# Minibinder substitutions against a DUF4219 domain-containing protein

The target was a DUF4219 domain-containing protein from Mesangiospermae.

Target sequence: MEAEASFSTISPLVFDGDNYQIWAVRMETYLDALDLWEALDVDYEIPVLPANPTMAQIKVHKEKKTKKSKAKACLFAAVSATIFSRIMSLQTTKEIWDYLKSEYEGDERIRGMQVLNLIRDFEM

Starting binder: SESDFEKLKKIMKSPLRAILSAGVPKTILLSILVKFVAVYEATKNPKLRKLLAEFMESMIDAIASMDDDDDDDDEEEVAELLKKLKKKQ

Here is the predicted structure of the unmutated complex.
């Protein structure tokens, strides 16, 4: 029996560089449904366990660390291999998200500015 | 490039291990494995190819041991990925 026996299993959308805004909304919704969005969005610090932690404190600490790792794995699965090669070395889930946002948000306007930048690079 | 090699080594020690131990579903791990295979096939650097192969082997071992109660499970996806990896060697 696989962990994904549910009919509501959602395959990650694969971002290939097009339609960032739609992908980002779907990705946020996906992560939020898995209770992983806060681990990315807030990028909370993992507090150091006290010297004599209770079992509840240990559980919460591990849960917070695990959620950050799960969110990162989801992002790796949700991008094309080309984009994966660009993000695979980033350290944190937040760094990955911020990179994708910075590089791809507003693609159509950014594409127009990139053409203008290429023309300016000719003048260098 | 040497910069790509150093970046990948940083991934290997902690973040990838954290992902493999986080309880991520098998389908997510399979998707990530496919991306590693694609990067492996695209890179020419022998040191980087060797390191990527080590990552892929670790991921294959982790996926093969996952709790679907099929230790001898020859899931078509895993077997096909292994065939492709072995052929590309």
């Amino acid at each position: 029996m696989e962990a994904e026996a549910s009919f509501s299993t959602i395959s990650p959308l694969v971002f290939d560089g097009d339609n960032y805004q739609i992908w980002a909304v779907r990705m946020e919704t996906y992560l939020d449904a898995l209770d992983l969005w806060e681990a990315l969005d807030v990028d909370y610090e993992i507090p150091v366990l006290p010297a004599n932690p209770t079992m509840a404190q240990i559980k919460v600490h591990k849960e917070k660390k695990t959620k950050k790792s799960k969110a990162k794995a989801c992002l790796f699965a949700a991008v094309s291999a080309t984009i994966f090669s660009r993000i695979m070395s980033l350290q944190t889930t937040k760094e990955i998200w911020d990179y994708l946002k910075s590089e791809y948000e507003g693609d159509e306007r950014i594409r127009g500015m990139q053409v203008l930048n290429l023309i300016r690079d000719f003048e260098m | 490039s040497e910069s790509d090699f150093e970046k990948l080594k940083k991934i290997m020690k902690s973040p990838l291990r954290a992902i493999l131990s986080a309880g991520v579903p098998k389908t997510i791990l399979l998707s990530i494995l496919v991306k590693f295979v694609a990067v492996y096939e695209a890179t020419k650097n022998p040191k980087l190819r060797k390191l990527l192969a080590e990552f892929m082997e670790s991921m294959i071992d982790a996926i093969a041991s996952m709790d679907d109660d099929d230790d001898d499970d020859d899931e078509e996806e895993v077997a096909e990925l292994l065939k492709k990896l072995k052929k590309k060697q």

Every structure and binding outcome described here was predicted by computation, and none was measured.

## L8M

Predicted affinity increased with L8M, which became the running best. In the binder's first helix, Leu8 had only grazed target Met88, whereas methionine packed against it, perhaps through its longer reach. Binder Phe36 also gained contact with Met88.

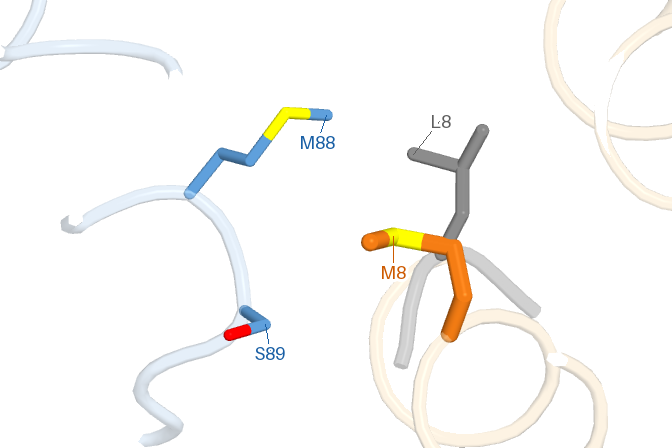
L8M beside target Met88 and Ser89, with the old side chain gray, the new one orange and target residues blue. Dashes in these pictures mark polar contacts in a single prediction; the text counts only contacts that most of the models share.

## K88N

K88N left predicted affinity about level, and the running best stayed. Neither lysine nor asparagine at this site in the binder's fourth helix made lasting contact with the target.

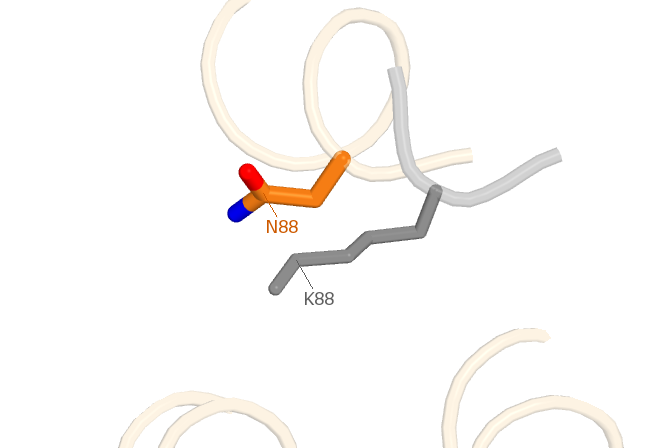
K88N, with no target residue near enough to draw.

## L16Q + A18L

The modelled interaction got much weaker with L16Q + A18L. In the first helix, glutamine gave up Leu16's contact with target Phe76. Leu18 lay against target Ser69, Lys72, Ala73 and Phe76, where alanine had only brushed Ser69. Meanwhile, binder Met8, Ile11 and Ile19 lost contact with target Met88, Gln91 and Lys72, respectively. The added bulk may have displaced the helix, though the two substitutions were not tested separately.

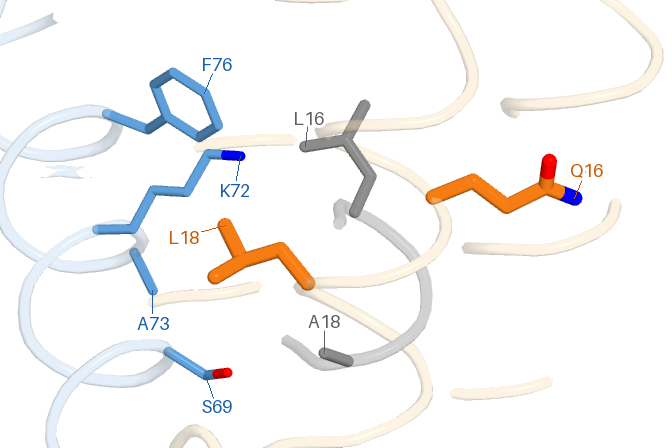
L16Q + A18L near target Ser69, Lys72, Ala73 and Phe76.

## S31R + V39K

S31R + V39K was expected to hurt binding greatly, and the mutant could not be placed reliably on the target. In the binder's second helix, Ser31 had sat against target Ala77, and Val39 against target Phe84, Ser85 and Met88. Long, charged side chains probably suited one or both of these close-packed sites poorly.

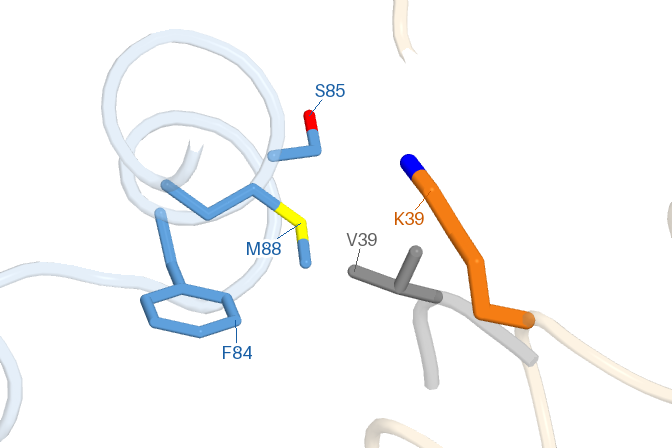
V39K near target Phe84, Ser85 and Met88, overlaid on the earlier pose.

## I28V + V39I

Predicted affinity fell sharply with I28V + V39I. Binder Ile28 had touched target Phe7, Ile10, Ala73 and Ala77, but the shorter valine reached only Ala73. Ile39 kept valine's three partners, and some contacts shifted elsewhere. Lost hydrophobic packing at position 28 was the more visible explanation, although crowding at 39 could not be excluded.

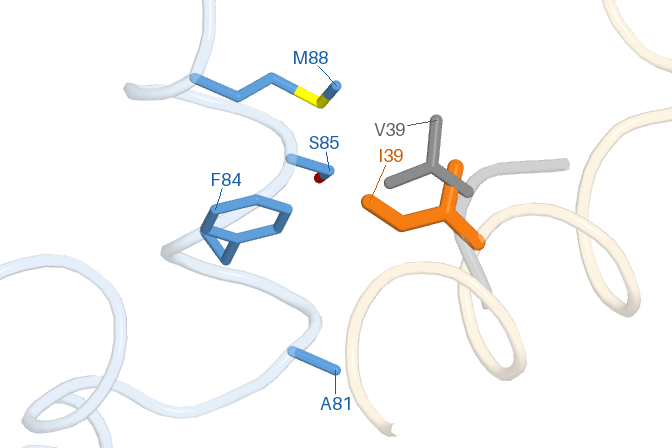
V39I beside target Ala81, Phe84, Ser85 and Met88.

## P15S + V24L

Predicted affinity rose sharply with P15S + V24L, and both joined L8M in the running best. In the first helix, Pro15 had only skimmed target Lys72 and Gln91, whereas serine hydrogen-bonded to Lys72. Removing proline may also have steadied the helix. In the following loop, Leu24 kept valine's contact with target Lys70 and traded Ala73 for Phe7. Target Met88 lost binder Met8 and Phe36 as partners but gained Leu48.

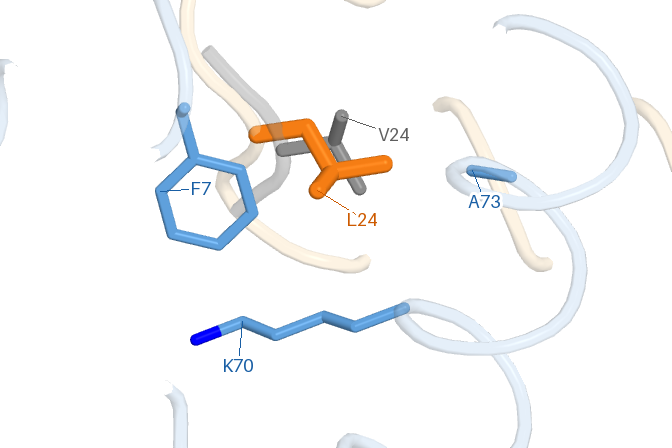
V24L among target Phe7, Lys70 and Ala73.

## S31P + K35F

S31P + K35F was far inferior by the score and gave no dependable binding arrangement. Both second-helix residues had hydrogen-bonded to the target backbone, Ser31 at Ala77 and Lys35 at Ala77 and Val79. Lys35 had also rested against target Ser80, Ala81 and Phe84. Neither new side chain could donate such bonds, and proline may have distorted the helix.

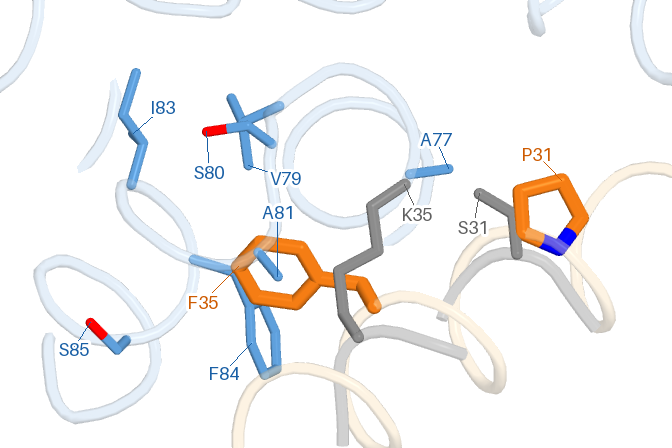
S31P + K35F near target Ala77, Val79, Ser80, Ala81 and Phe84, overlaid on the earlier pose.

## L24A + I32H

With L24A + I32H, predicted affinity decreased steeply, and the binder's placement became uncertain. Alanine removed most of the loop side chain that had met target Phe7 and Lys70. Histidine put a polar ring where binder Ile32 had fitted against target Ala73, Phe76 and Ala77. Either could have undermined the hydrophobic packing.

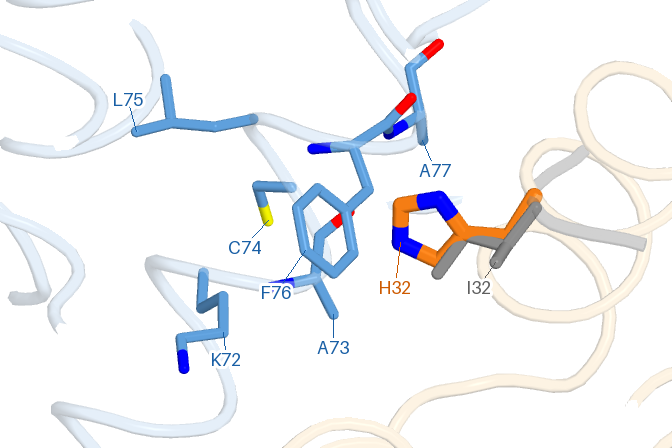
I32H near target Ala73, Phe76 and Ala77, overlaid on the earlier pose.

## A22V + K35I

The modelled interaction became far weaker with A22V + K35I, and no convincing complex emerged. Binder Ala22, in the first helix, had lightly touched target Thr66, Ser69 and Lys70, so valine might have crowded them. Isoleucine removed the amino group through which binder Lys35 had bonded to the target backbone.

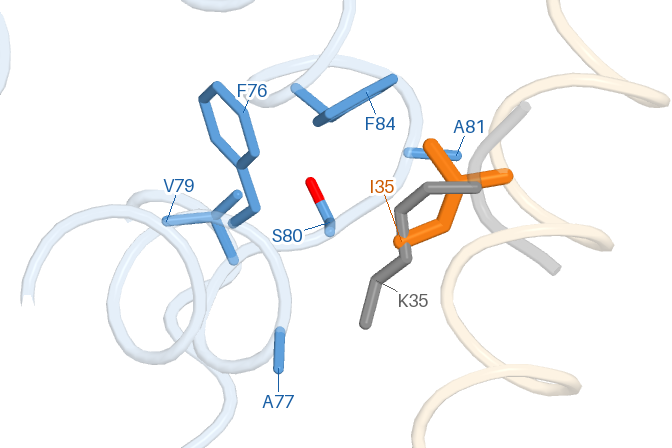
K35I, from the double mutant, near target Ala77, Val79 and Phe84, overlaid on the earlier pose.

## K35I

On its own, K35I caused a large fall in predicted affinity, again without a reliable placement. It was therefore enough to account for the preceding result, leaving the effect of A22V unknown. A hydrophobic side chain apparently could not replace lysine's hydrogen bonds to target Ala77 and Val79.

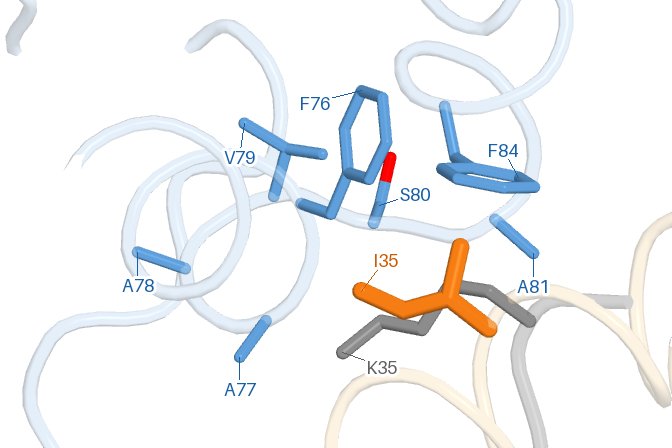
K35I alone near target Ala77, Val79, Ser80 and Phe84, overlaid on the earlier pose.

## I28D

I28D was expected to hurt binding severely, and the complex could not be modelled with confidence. Binder Ile28 had bridged target Phe7 and Ile10 on one side and Ala73 and Ala77 on the other. Aspartate probably lost that packing while bringing a charge, costly to strip of water, into a nonpolar site.

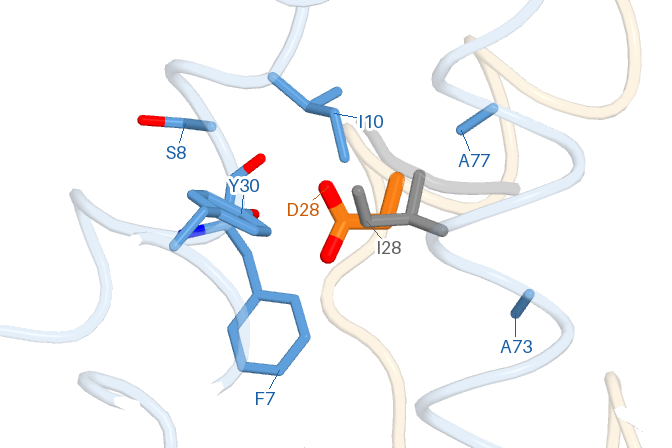
I28D near target Phe7, Ile10, Ala73 and Ala77, overlaid on the earlier pose.

## F36L

Predicted affinity hardly moved with F36L, which was not carried forward. Leucine met target Phe84 as phenylalanine had, suggesting that this second-helix position did not need an aromatic ring.

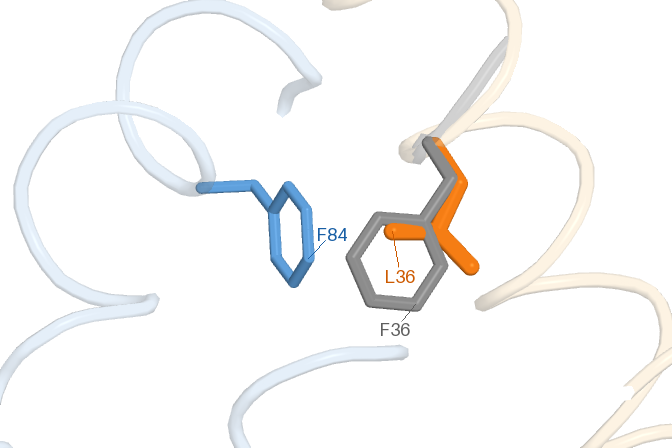
F36L beside target Phe84.

## L24V

L24V left the modelled interaction about as strong, and the running best kept leucine. Valine retained target Lys70 but lost Phe7, while binder Ile19 regained target Lys72. Because this reversal preserved Ser15, it pointed to P15S as the main source of the earlier paired gain.

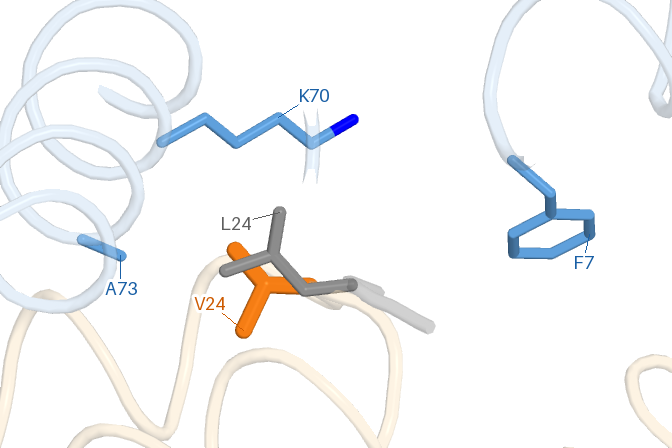
L24V among target Phe7, Lys70 and Ala73.

## S15A + I19L

Predicted affinity decreased greatly with S15A + I19L. Lacking a hydroxyl, binder Ala15 lost the hydrogen bond to target Lys72 and only brushed it. Leu19 kept isoleucine's contacts with target Ala73 and Phe76. Elsewhere, binder Ile11 lost target Ser89, and binder Leu24 exchanged target Phe7 for Ala73. The missing bond was a plausible cause, but the altered shape at position 19 may have contributed.

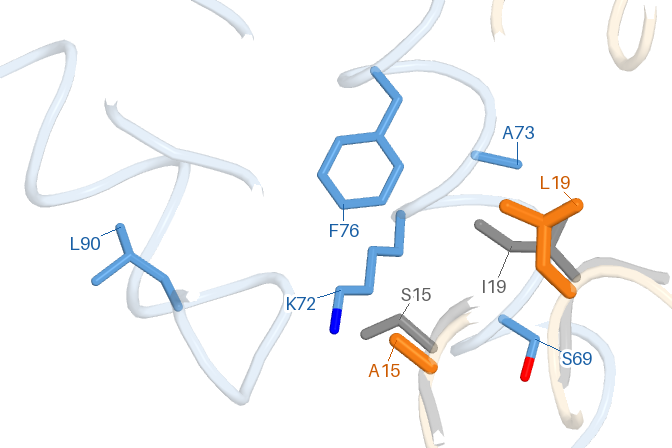
S15A + I19L near target Lys72, Ala73 and Phe76.

## L24W + I28L

L24W + I28L was inferior by the score. Binder Trp24 kept target Phe7 and Lys70, added Cys74 and hydrogen-bonded to the Lys70 backbone. Binder Leu28, however, lost target Ile10, and binder Ser31 no longer packed against target Ala77. Fresh contacts from binder Ala22 and Lys35 accompanied these shifts. The gains may not have offset a poorer fit along the second helix, though neither substitution was isolated.

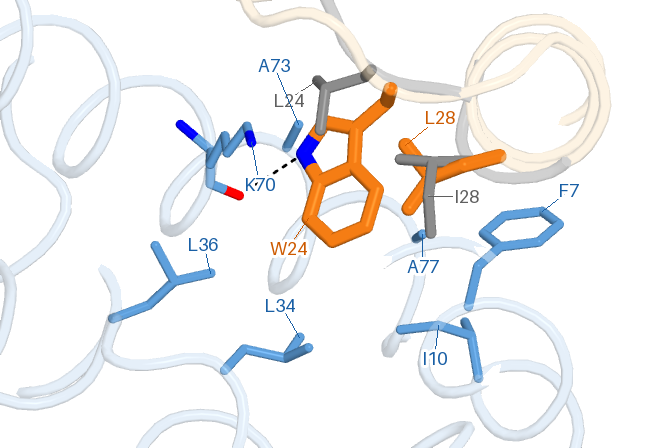
L24W + I28L near target Phe7, Ile10, Lys70, Ala73 and Ala77.

## K35S

The modelled interaction got much weaker with K35S, and the binder found no well-defined position. Although serine can donate a hydrogen bond, it was probably too short to reach the backbone of target Ala77 and Val79 or to cover Phe84.

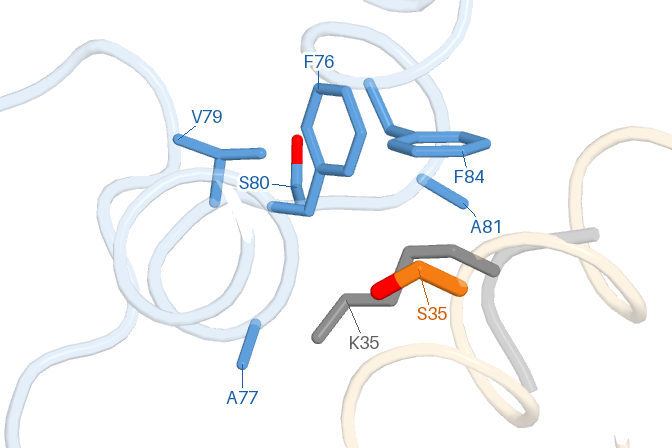
K35S near target Ala77, Val79 and Phe84, overlaid on the earlier pose.

## M8F + K35E

Predicted affinity fell a long way with M8F + K35E, and no trustworthy arrangement was found. Phenylalanine replaced the flexible binder Met8, by then lying against target Ser89. Glutamate offered a negative charge to the target backbone carbonyls that had accepted lysine's hydrogen bonds. Given the other results at position 35, K35E was the likelier cause, and the effect of M8F remained unknown.

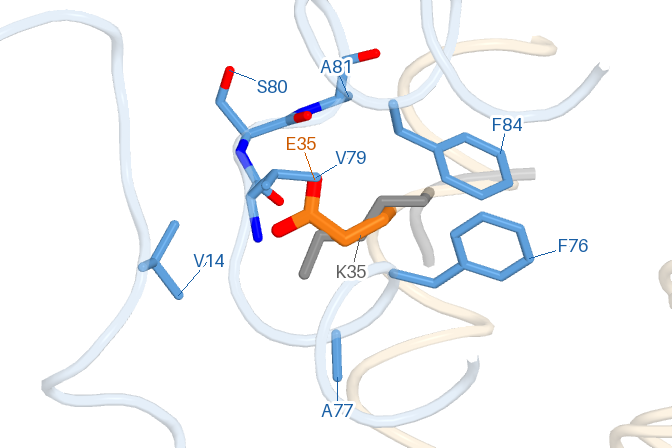
K35E near target Ala77, Val79, Ser80 and Phe84, overlaid on the earlier pose.

## The final design

The overall best carried L8M + P15S + V24L. It was far superior to the starting binder by the score, and its interface was predicted with confidence.

Final binder: SESDFEKMKKIMKSSLRAILSAGLPKTILLSILVKFVAVYEATKNPKLRKLLAEFMESMIDAIASMDDDDDDDDEEEVAELLKKLKKKQ

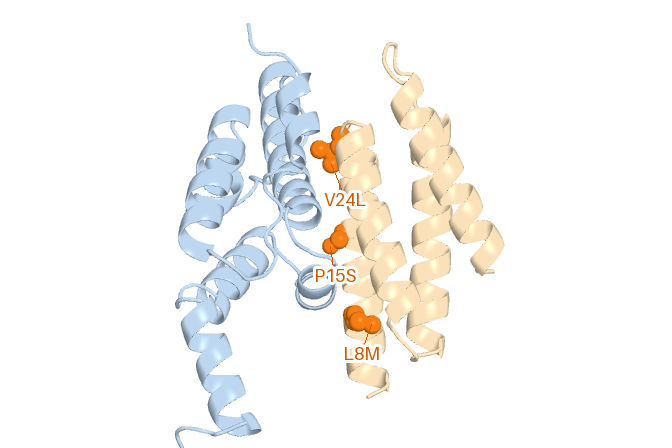
The final complex, with the target pale blue, the binder pale orange and the side chains that differ from the start as orange spheres.

## What the predictions favored

The predictions favored two polar anchors around a hydrophobic centre. Binder Lys35 supplied a long, positively charged donor to the backbone of target Ala77 and Val79, and every mutant replacing it fared far worse. Binder Ser15 supplied a small hydrogen-bonding partner for target Lys72, with less direct evidence for its importance.

In the centre, they favored isoleucine at binder position 28, spanning target Phe7, Ile10, Ala73 and Ala77. Binder Ile19 and Ile32 covered target Ala73 and Phe76, Ser31 fitted against target Ala77, and Val39 met target Phe84, Ser85 and Met88. These four were changed only in pairs, so the case for keeping them was less certain.

At the edges, methionine was preferred to leucine at binder position 8. Position 24 accepted leucine or valine, and position 36 phenylalanine or leucine.

The predictions argued most directly against replacing Lys35 or putting aspartate at 28. Paired mutants also suggested avoiding proline at 15 or 31, a shorter side chain at 28, and charged or bulkier polar residues at 31, 32 and 39.